The target is the PTS system lactose/cellobiose-specific IIA component from Bacillota.

Target sequence: MEGMEEISFKIIAAVGEAKSLIMSAIGLANEKRFAEAKEQLAEAKEKFVVAHNAHFEMIQKEASGEQVELGLLLVHAEDQLMTTSLLHDMAGKMVEMYEKMYELHDEKGA

Starting nanobody, numbered sequentially rather than by an antibody scheme: QVQLQESGGGLVQPGGSLRLSCAASGGTFNSYYDSWVRQAPGEGREWVSSITKSMGLKFYADSVKGRFTIARDNVKNTLYLLMDSLKSDDTAVYYCAKDDPDNRLRFFAHWGQGTQVTVSS

Modelled complex:
Amino acid sequence: MEGMEEISFKIIAAVGEAKSLIMSAIGLANEKRFAEAKEQLAEAKEKFVVAHNAHFEMIQKEASGEQVELGLLLVHAEDQLMTTSLLHDMAGKMVEMYEKMYELHDEKGA
Amino acid sequence: QVQLQESGGGLVQPGGSLRLSCAASGGTFNSYYDSWVRQAPGEGREWVSSITKSMGLKFYADSVKGRFTIARDNVKNTLYLLMDSLKSDDTAVYYCAKDDPDNRLRFFAHWGQGTQVTVSS
Repeated sequence: MEGMEEISFKIIAAVGEAKSLIMSAIGLANEKRFAEAKEQLAEAKEKFVVAHNAHFEMIQKEASGEQVELGLLLVHAEDQLMTTSLLHDMAGKMVEMYEKMYELHDEKGA
Repeated sequence: QVQLQESGGGLVQPGGSLRLSCAASGGTFNSYYDSWVRQAPGEGREWVSSITKSMGLKFYADSVKGRFTIARDNVKNTLYLLMDSLKSDDTAVYYCAKDDPDNRLRFFAHWGQGTQVTVSS
């Protein structure tokens, strides 16, 4: 079983990669590059799978009733995972908003 | 206060299928993890599957991977576990569990009463 610090660093690293992809996706959507933006969000989603898999043993321990010791690094990892997950959800909505905004603009200009 | 109620358990032959349901009421449904956990007679509890609120990511224990499918209906506030190719080792009480957005230090903050699944030849 991997140590708690190692698990926490794996989560933080994967989430960091996801965050970079998410921010790139928002920029691409602002430039009307919607297909590329969606690809970036899909790649970011794969990073969340990696982060959750690193959590796997802790999830199993809590299910069995074992207490998982909390340290500041683990708390930070959980915070980054949850806040970046929200960022991904919001970025998805922003891409949809850009698509709708440009669609409405094109309809009026036609 | 969140209340969870499982249903859909029963007796089934090996190789059979069941669908478990977990209805949520009485609180926020803003959980990040919705999970199934099972407990066989005389054993500790075993995590079975989870689905995330964000992105709908699905995770399974190795023992059930490829045979079980977790799903969530956000309109009905209902969590499902579709169980196929059931084996005697799957005999257990199955619980649904949720984290609590106001207490994010636990994956399993709220638990249902459980539903019995018995796989018998």

All structures and binding effects described here were predicted by computation, not measured.

The first step was M55F, in the binder's CDR2 loop, where methionine lay against target Lys45, Phe48, Ser85 and His88. The variant came out behind the starting baseline in the prediction. Phenylalanine kept all those contacts except Ser85, and binder Ser54 lost its hydrogen bond to target Asp89. A rigid ring may fit here less easily than a flexible chain.

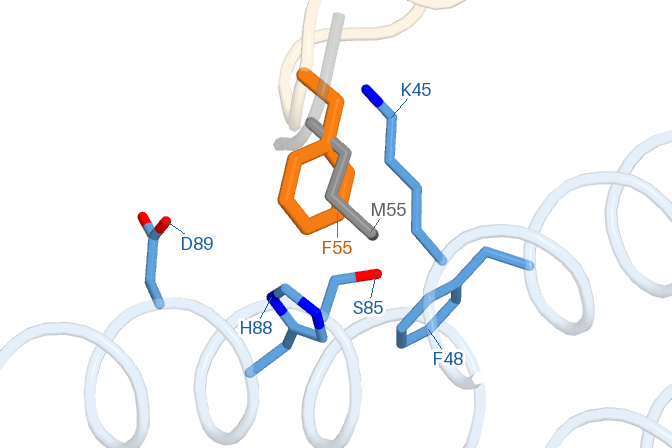
M55F, with the old side chain gray, the new one orange, and target residues including Phe48, Ser85 and His88 blue. Throughout, dashed lines are the polar contacts of just the one model drawn; some don't hold up in repeat predictions, and the text doesn't count them.

L57E replaced a CDR2 leucine that rested on target Lys45, Phe48 and Val49. The prediction put it far behind. No reliable bound arrangement emerged, but a plausible cause is the cost of pressing a carboxylate against a largely hydrophobic patch, even with lysine nearby.

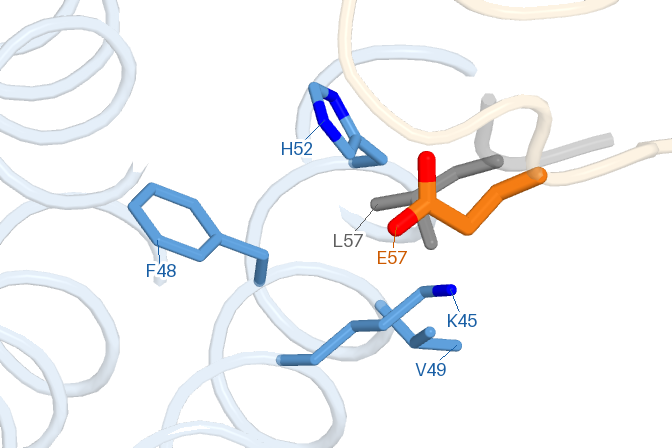
L57E beside target Lys45, Phe48 and Val49.

M55T/F107I/F108W changed Met55 and two CDR3 phenylalanines, both of which touched target Ile59 and Glu62. This design fell far behind in the prediction. It could not be placed on the target with confidence, so no contact or single change could be blamed.

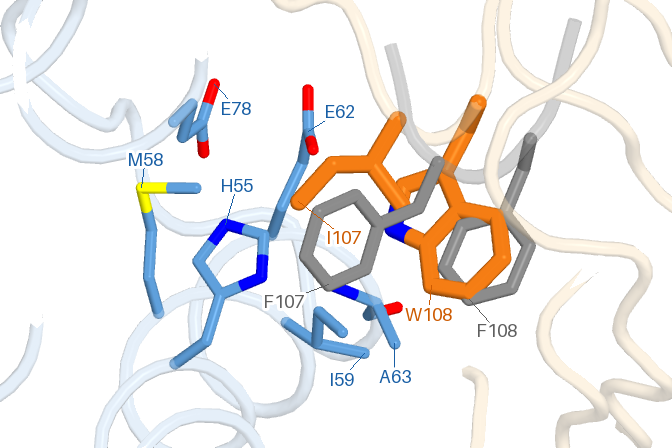
F107I/F108W near target His55, Ile59, Glu62 and Ala63.

Next came S50I/S54Y/R104S. Binder Ser50 had no lasting contact, Ser54 hydrogen-bonded to target Ser85 and Asp89, and binder Arg104 touched target Met82. The combination came out far ahead in the prediction and became the baseline. Ile50 reached target Ile59, binder Tyr54 lay along target Ser85, Leu86 and Asp89, and binder Ser104 made no stable contact. New hydrogen bonds joined binder Tyr33 to target Glu78 and the binder's Met55 backbone to target Asp89. The larger CDR2 side chains probably covered the helices better, though this step alone could not divide the credit.

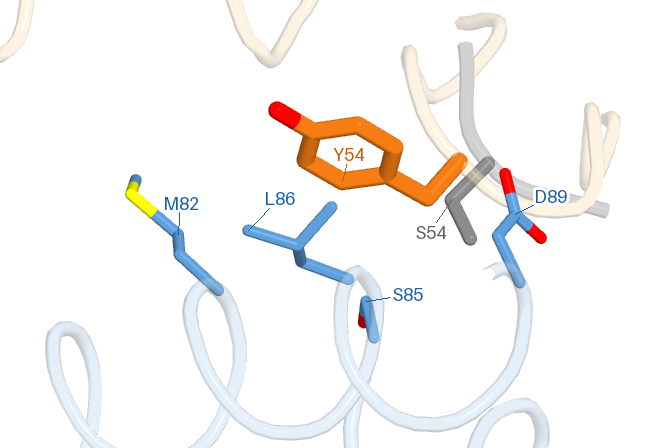
S54Y beside target Ser85, Leu86 and Asp89.

Y32D/L57M/R106L altered Leu57 along with Tyr32, which hydrogen-bonded to target His52 and Ser85, and binder Arg106, which formed a salt bridge with target Glu62. It finished about level in the prediction and was not kept. Met57 preserved leucine's contacts, while those hydrogen bonds and the salt bridge disappeared. The contacts did not explain why the losses cost so little.

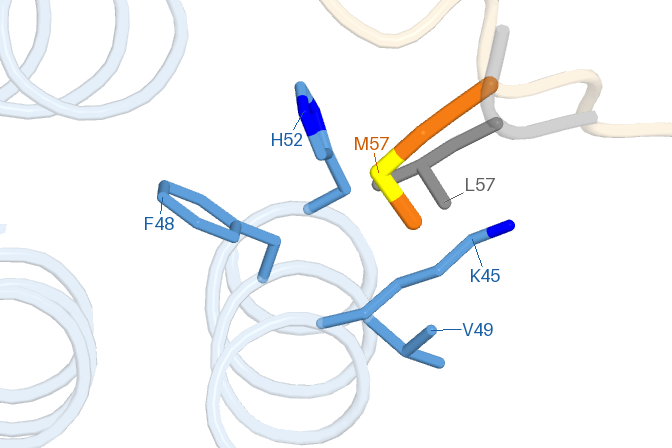
L57M beside target Lys45, Phe48 and Val49.

Y54D exchanged the ring covering target Ser85, Leu86 and Asp89 for a short acid. It landed far behind in the prediction. Aspartate hydrogen-bonded to the Leu86 backbone but sat close to Asp89, which lost its bond to binder Met55. Repulsion between the acids likely compounded the loss of packing.

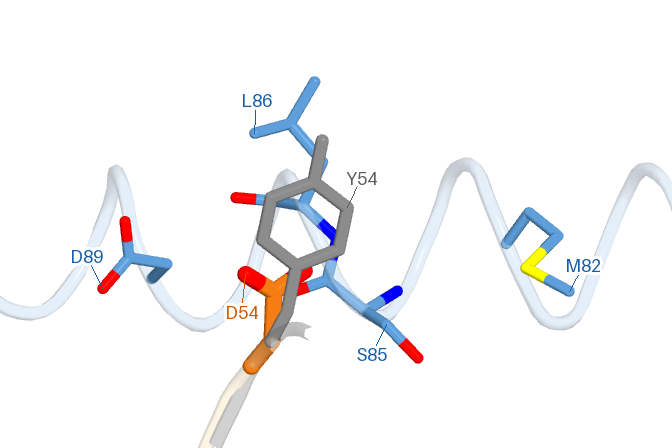
Y54D near target Ser85, Leu86 and Asp89.

D99E lengthened a CDR3 aspartate that only grazed target Met82. In the prediction it trailed far behind. Glutamate found no steady partner, and binder Tyr33, Pro101 and Leu105 lost contacts with target Glu78, Met82 and Val75, respectively. Asp99 may help shape the loop, so that even one extra carbon disturbs its neighbours.

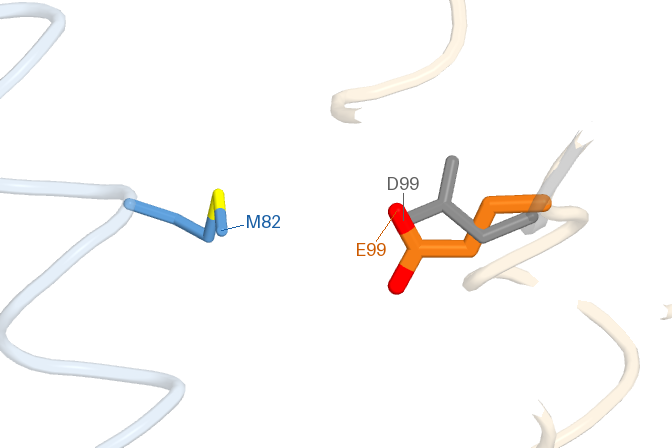
D99E near target Met82.

Y54G removed the side chain lying over target Ser85, Leu86 and Asp89. The prediction placed it behind the baseline. Glycine held no contact, and the binder's Met55 backbone again lost its bond to Asp89. Since no charge was introduced, this suggested that the tyrosine itself contributed.

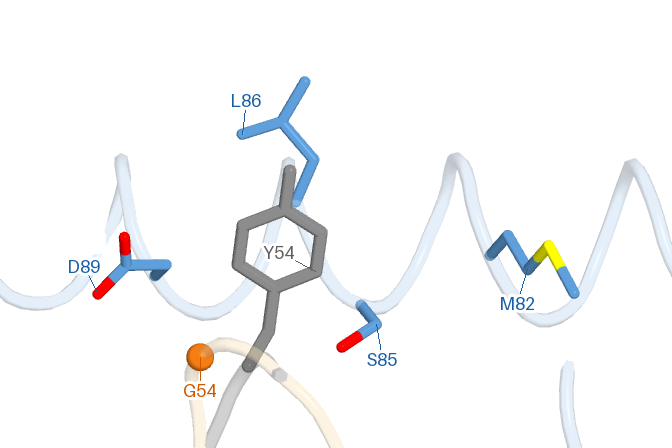
Y54G beside target Ser85, Leu86 and Asp89.

Y33R replaced a CDR1 tyrosine that touched target His52 and Met82 and hydrogen-bonded to His55 and Glu78. It came out ahead in the prediction and was carried forward as the baseline. Arginine gave up the packing, kept a bond to His55 and formed a salt bridge with Glu78. Pairing opposite charges apparently outweighed the lost ring contacts.

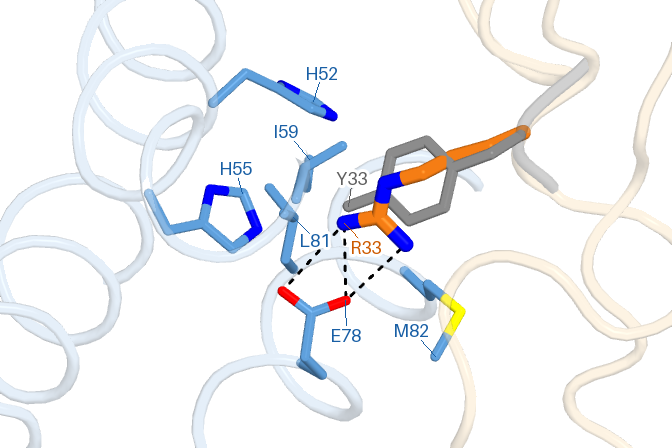
Y33R among target His52, His55, Glu78 and Met82.

Y32S/L57M/L105F changed the binder's tyrosine at target His52 and Ser85, its leucine at target Phe48, and a CDR3 leucine at target Leu70 and Val75. The result was far behind in the prediction. Met57 and Phe105 retained their predecessors' partners, but Ser32 lost contact and Arg33 lost its bond to target His55. Weakened CDR1 contacts were a possible cause, although the earlier combination containing Y32D had been tolerated.

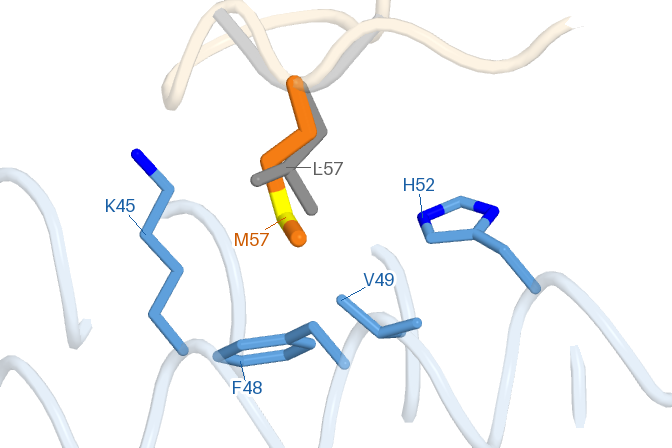
L57M near target Lys45, Phe48, Val49 and His52.

P101Y/R106Y/F107Y put three tyrosines into CDR3. The proline had touched target Met82, the arginine Glu62, Val68 and Leu70, and the phenylalanine His55, Met58, Ile59 and Glu62. This step came out far behind in the prediction. Binder Tyr107 gained a hydrogen bond to target Glu78 but left Met58, while binder Tyr106 kept only target Glu62. The added bond seemingly could not offset the losses, which included binder Arg33's bond to target His55.

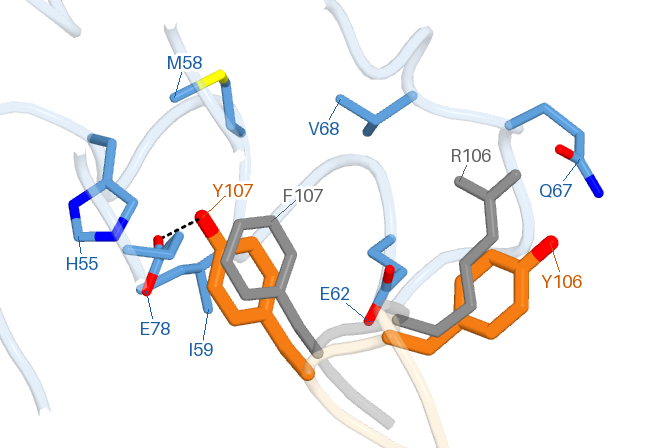
R106Y/F107Y near target Met58, Glu62, Val68 and Glu78.

I50S restored the original serine where isoleucine now touched target Phe56 and Ile59. The reversal came out behind in the prediction. Serine reached neither residue. This isolated one part of the earlier triple change and supported a real role for hydrophobic packing at position 50 in the model.

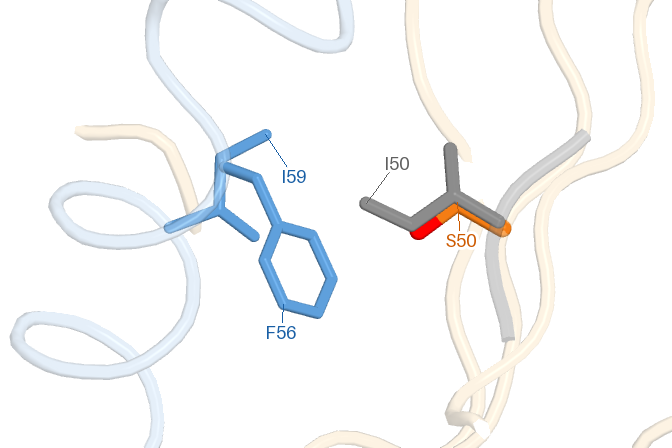
I50S beside target Phe56 and Ile59.

Y32P changed only the tyrosine contacting target His52, Met82 and Ser85. The prediction left it behind the baseline. Proline retained Met82 but neither hydrogen bond, and binder Arg33 lost its bond to target His55. Because Y32D had shed the same tyrosine contacts in a level design, proline's constraint on the backbone may also have mattered.

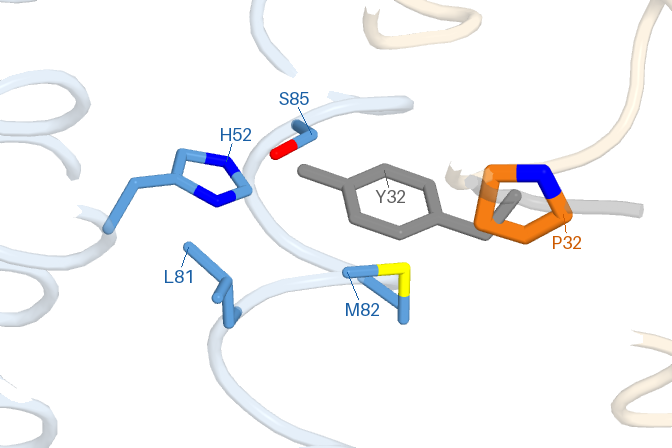
Y32P near target His52, Met82 and Ser85.

Y54F/F59Y/F108L altered three rings, which respectively covered the target's Leu86 region, its Val49, His52 and Phe56, and its Ile59, Glu62 and Ala63. The design ended far behind in the prediction. Phe54 kept tyrosine's partners, Tyr59 gained a hydrogen bond to target His52 but left Val49, and binder Leu108 stopped packing against target Ile59 and Glu62. Reduced nonpolar contact was a likely cause, with no single change isolated.

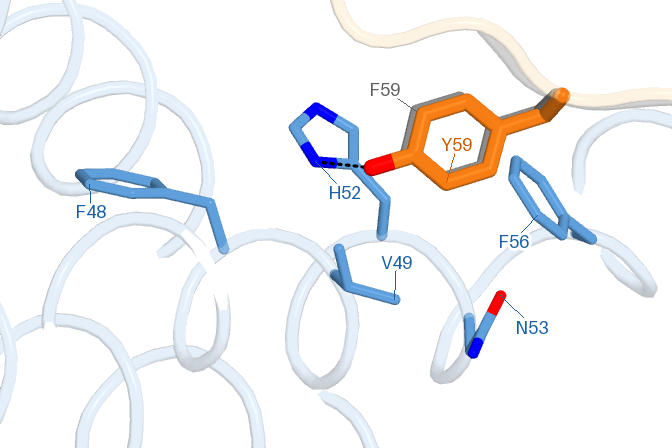
F59Y beside target Val49, His52 and Phe56.

Y54D/L57T/F59R placed polar residues where the binder had covered target Leu86, Phe48, Val49 and Phe56. It dropped far behind in the prediction. Binder Asp54 and Thr57 only brushed the surface, Arg59 hydrogen-bonded to target Asn53, and binder Tyr32 lost both hydrogen bonds. Stripping so much hydrophobic surface from CDR2 probably unsettled the fit.

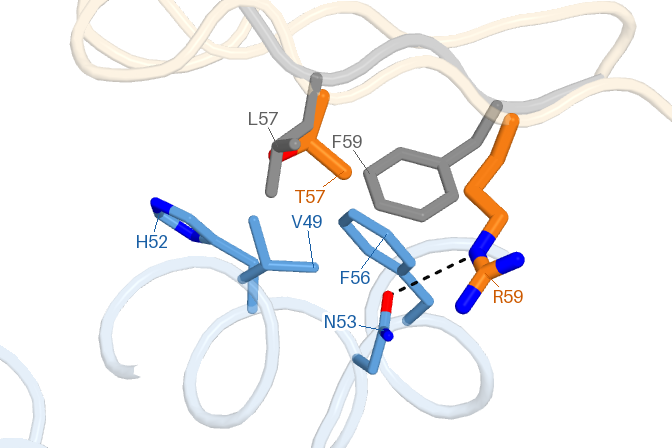
L57T/F59R near target Val49, Asn53 and Phe56, with the old binder overlaid on the new pose.

M55E put an acid in place of the methionine touching target Lys45, Phe48, Ser85 and His88. The prediction showed roughly a tie, and the baseline stayed. Glutamate still rested on Phe48 and hydrogen-bonded to target His52 and Ser85, while binder Tyr32 lost its own bond to Ser85. This flexible chain seemed to trade packing for polar contacts about evenly.

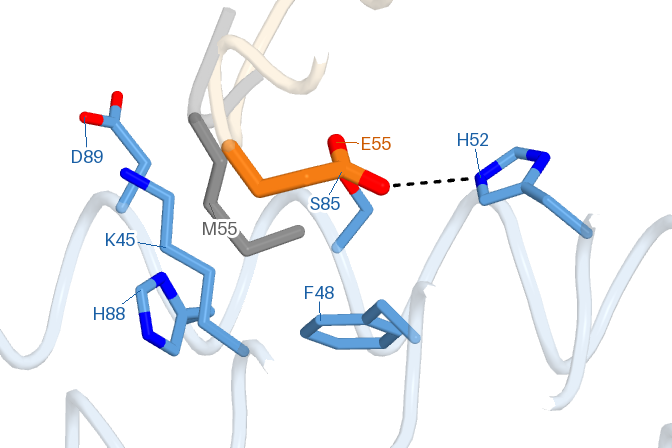
M55E among target Lys45, Phe48, His52 and Ser85.

T52Y/Y54I/F108H changed a threonine against target His52, the tyrosine over target Leu86, and the phenylalanine on target Ile59, Glu62 and Ala63. Together they came out far behind in the prediction. All three positions kept their partners, with added hydrogen bonds to His52 and Glu62, but binder Tyr32, Arg45 and Met55 each lost one. The new shapes may have displaced their neighbours.

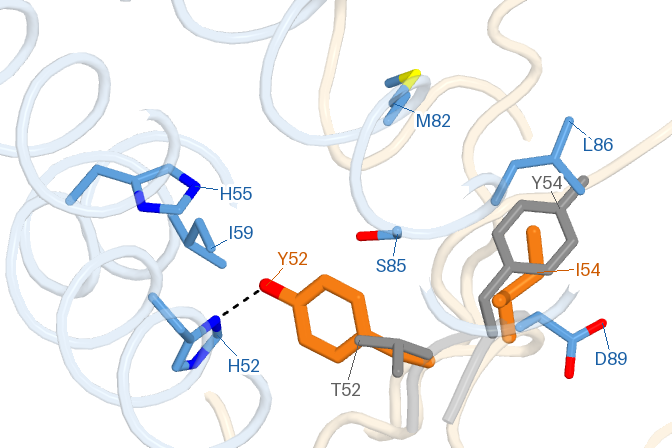
T52Y/Y54I near target His52, Ser85, Leu86 and Asp89.

Y54D was then tried on the baseline carrying Arg33, again replacing the ring over target Ser85, Leu86 and Asp89. It came out behind in the prediction. As before, aspartate bonded to the Leu86 backbone while lying near Asp89, consistent with charge repulsion in both backgrounds.

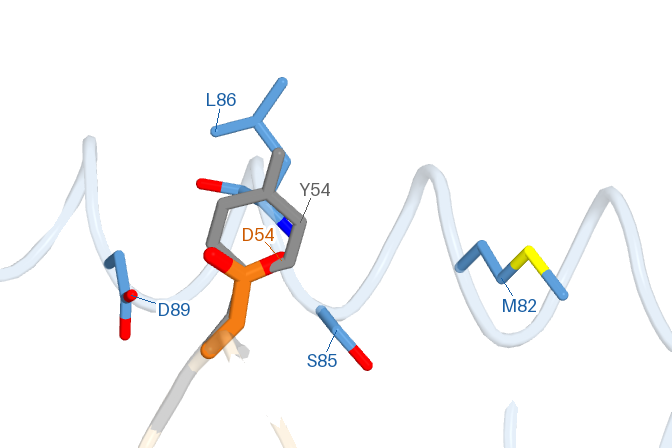
Y54D beside target Met82, Ser85, Leu86 and Asp89.

Y32L/Y54L/L57W replaced both tyrosines touching target Ser85 and the leucine on target Lys45, Phe48 and Val49. The prediction put this variant far behind. Binder Leu32 retained only target Met82, binder Leu54 only target Leu86, and the tryptophan exchanged target Val49 for His52. Lost tyrosine contacts and added bulk could both have contributed.

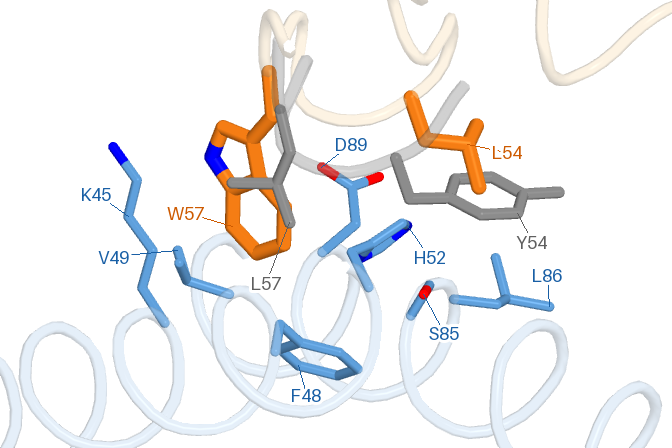
Y54L/L57W near target Phe48, Val49, His52 and Leu86.

The best design overall carried Y33R/S50I/S54Y/R104S and came out far ahead of the start in the prediction, with a confidently modelled interface.

Final sequence: QVQLQESGGGLVQPGGSLRLSCAASGGTFNSYRDSWVRQAPGEGREWVSIITKYMGLKFYADSVKGRFTIARDNVKNTLYLLMDSLKSDDTAVYYCAKDDPDNSLRFFAHWGQGTQVTVSS

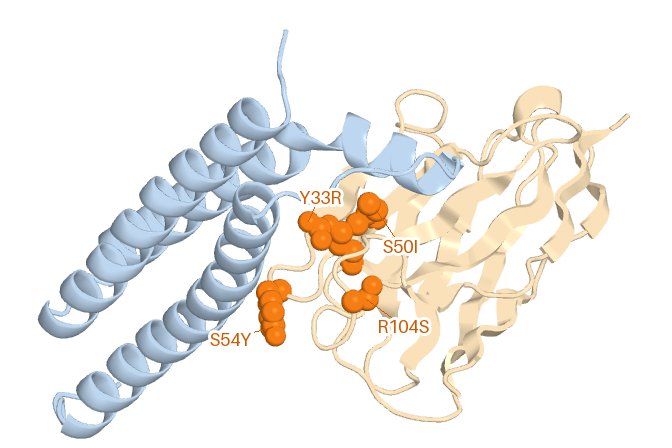
The final complex, with the target pale blue, the binder pale orange and side chains that differ from the start as orange spheres.

The predictions favor a binder that covers this target's helices with hydrophobic side chains and adds a few well-placed polar contacts. The clearest preferences are isoleucine at binder position 50 against target Phe56 and Ile59, tyrosine at 54 over target Ser85, Leu86 and Asp89, and arginine at 33 paired with target Glu78.

They also favor keeping the binder's Tyr32 and Asp99, a nonpolar residue such as leucine at 57, and a flexible chain at 55, where methionine and glutamate fared alike. Binder Phe59, Phe107 and Phe108 cover the target helix from Val49 to Ala63 and appear worth retaining, although they were changed only in combinations. The predictions argue against acids at 54 or 57, phenylalanine at 55, proline at 32, glutamate at 99 and very small residues at 50 or 54.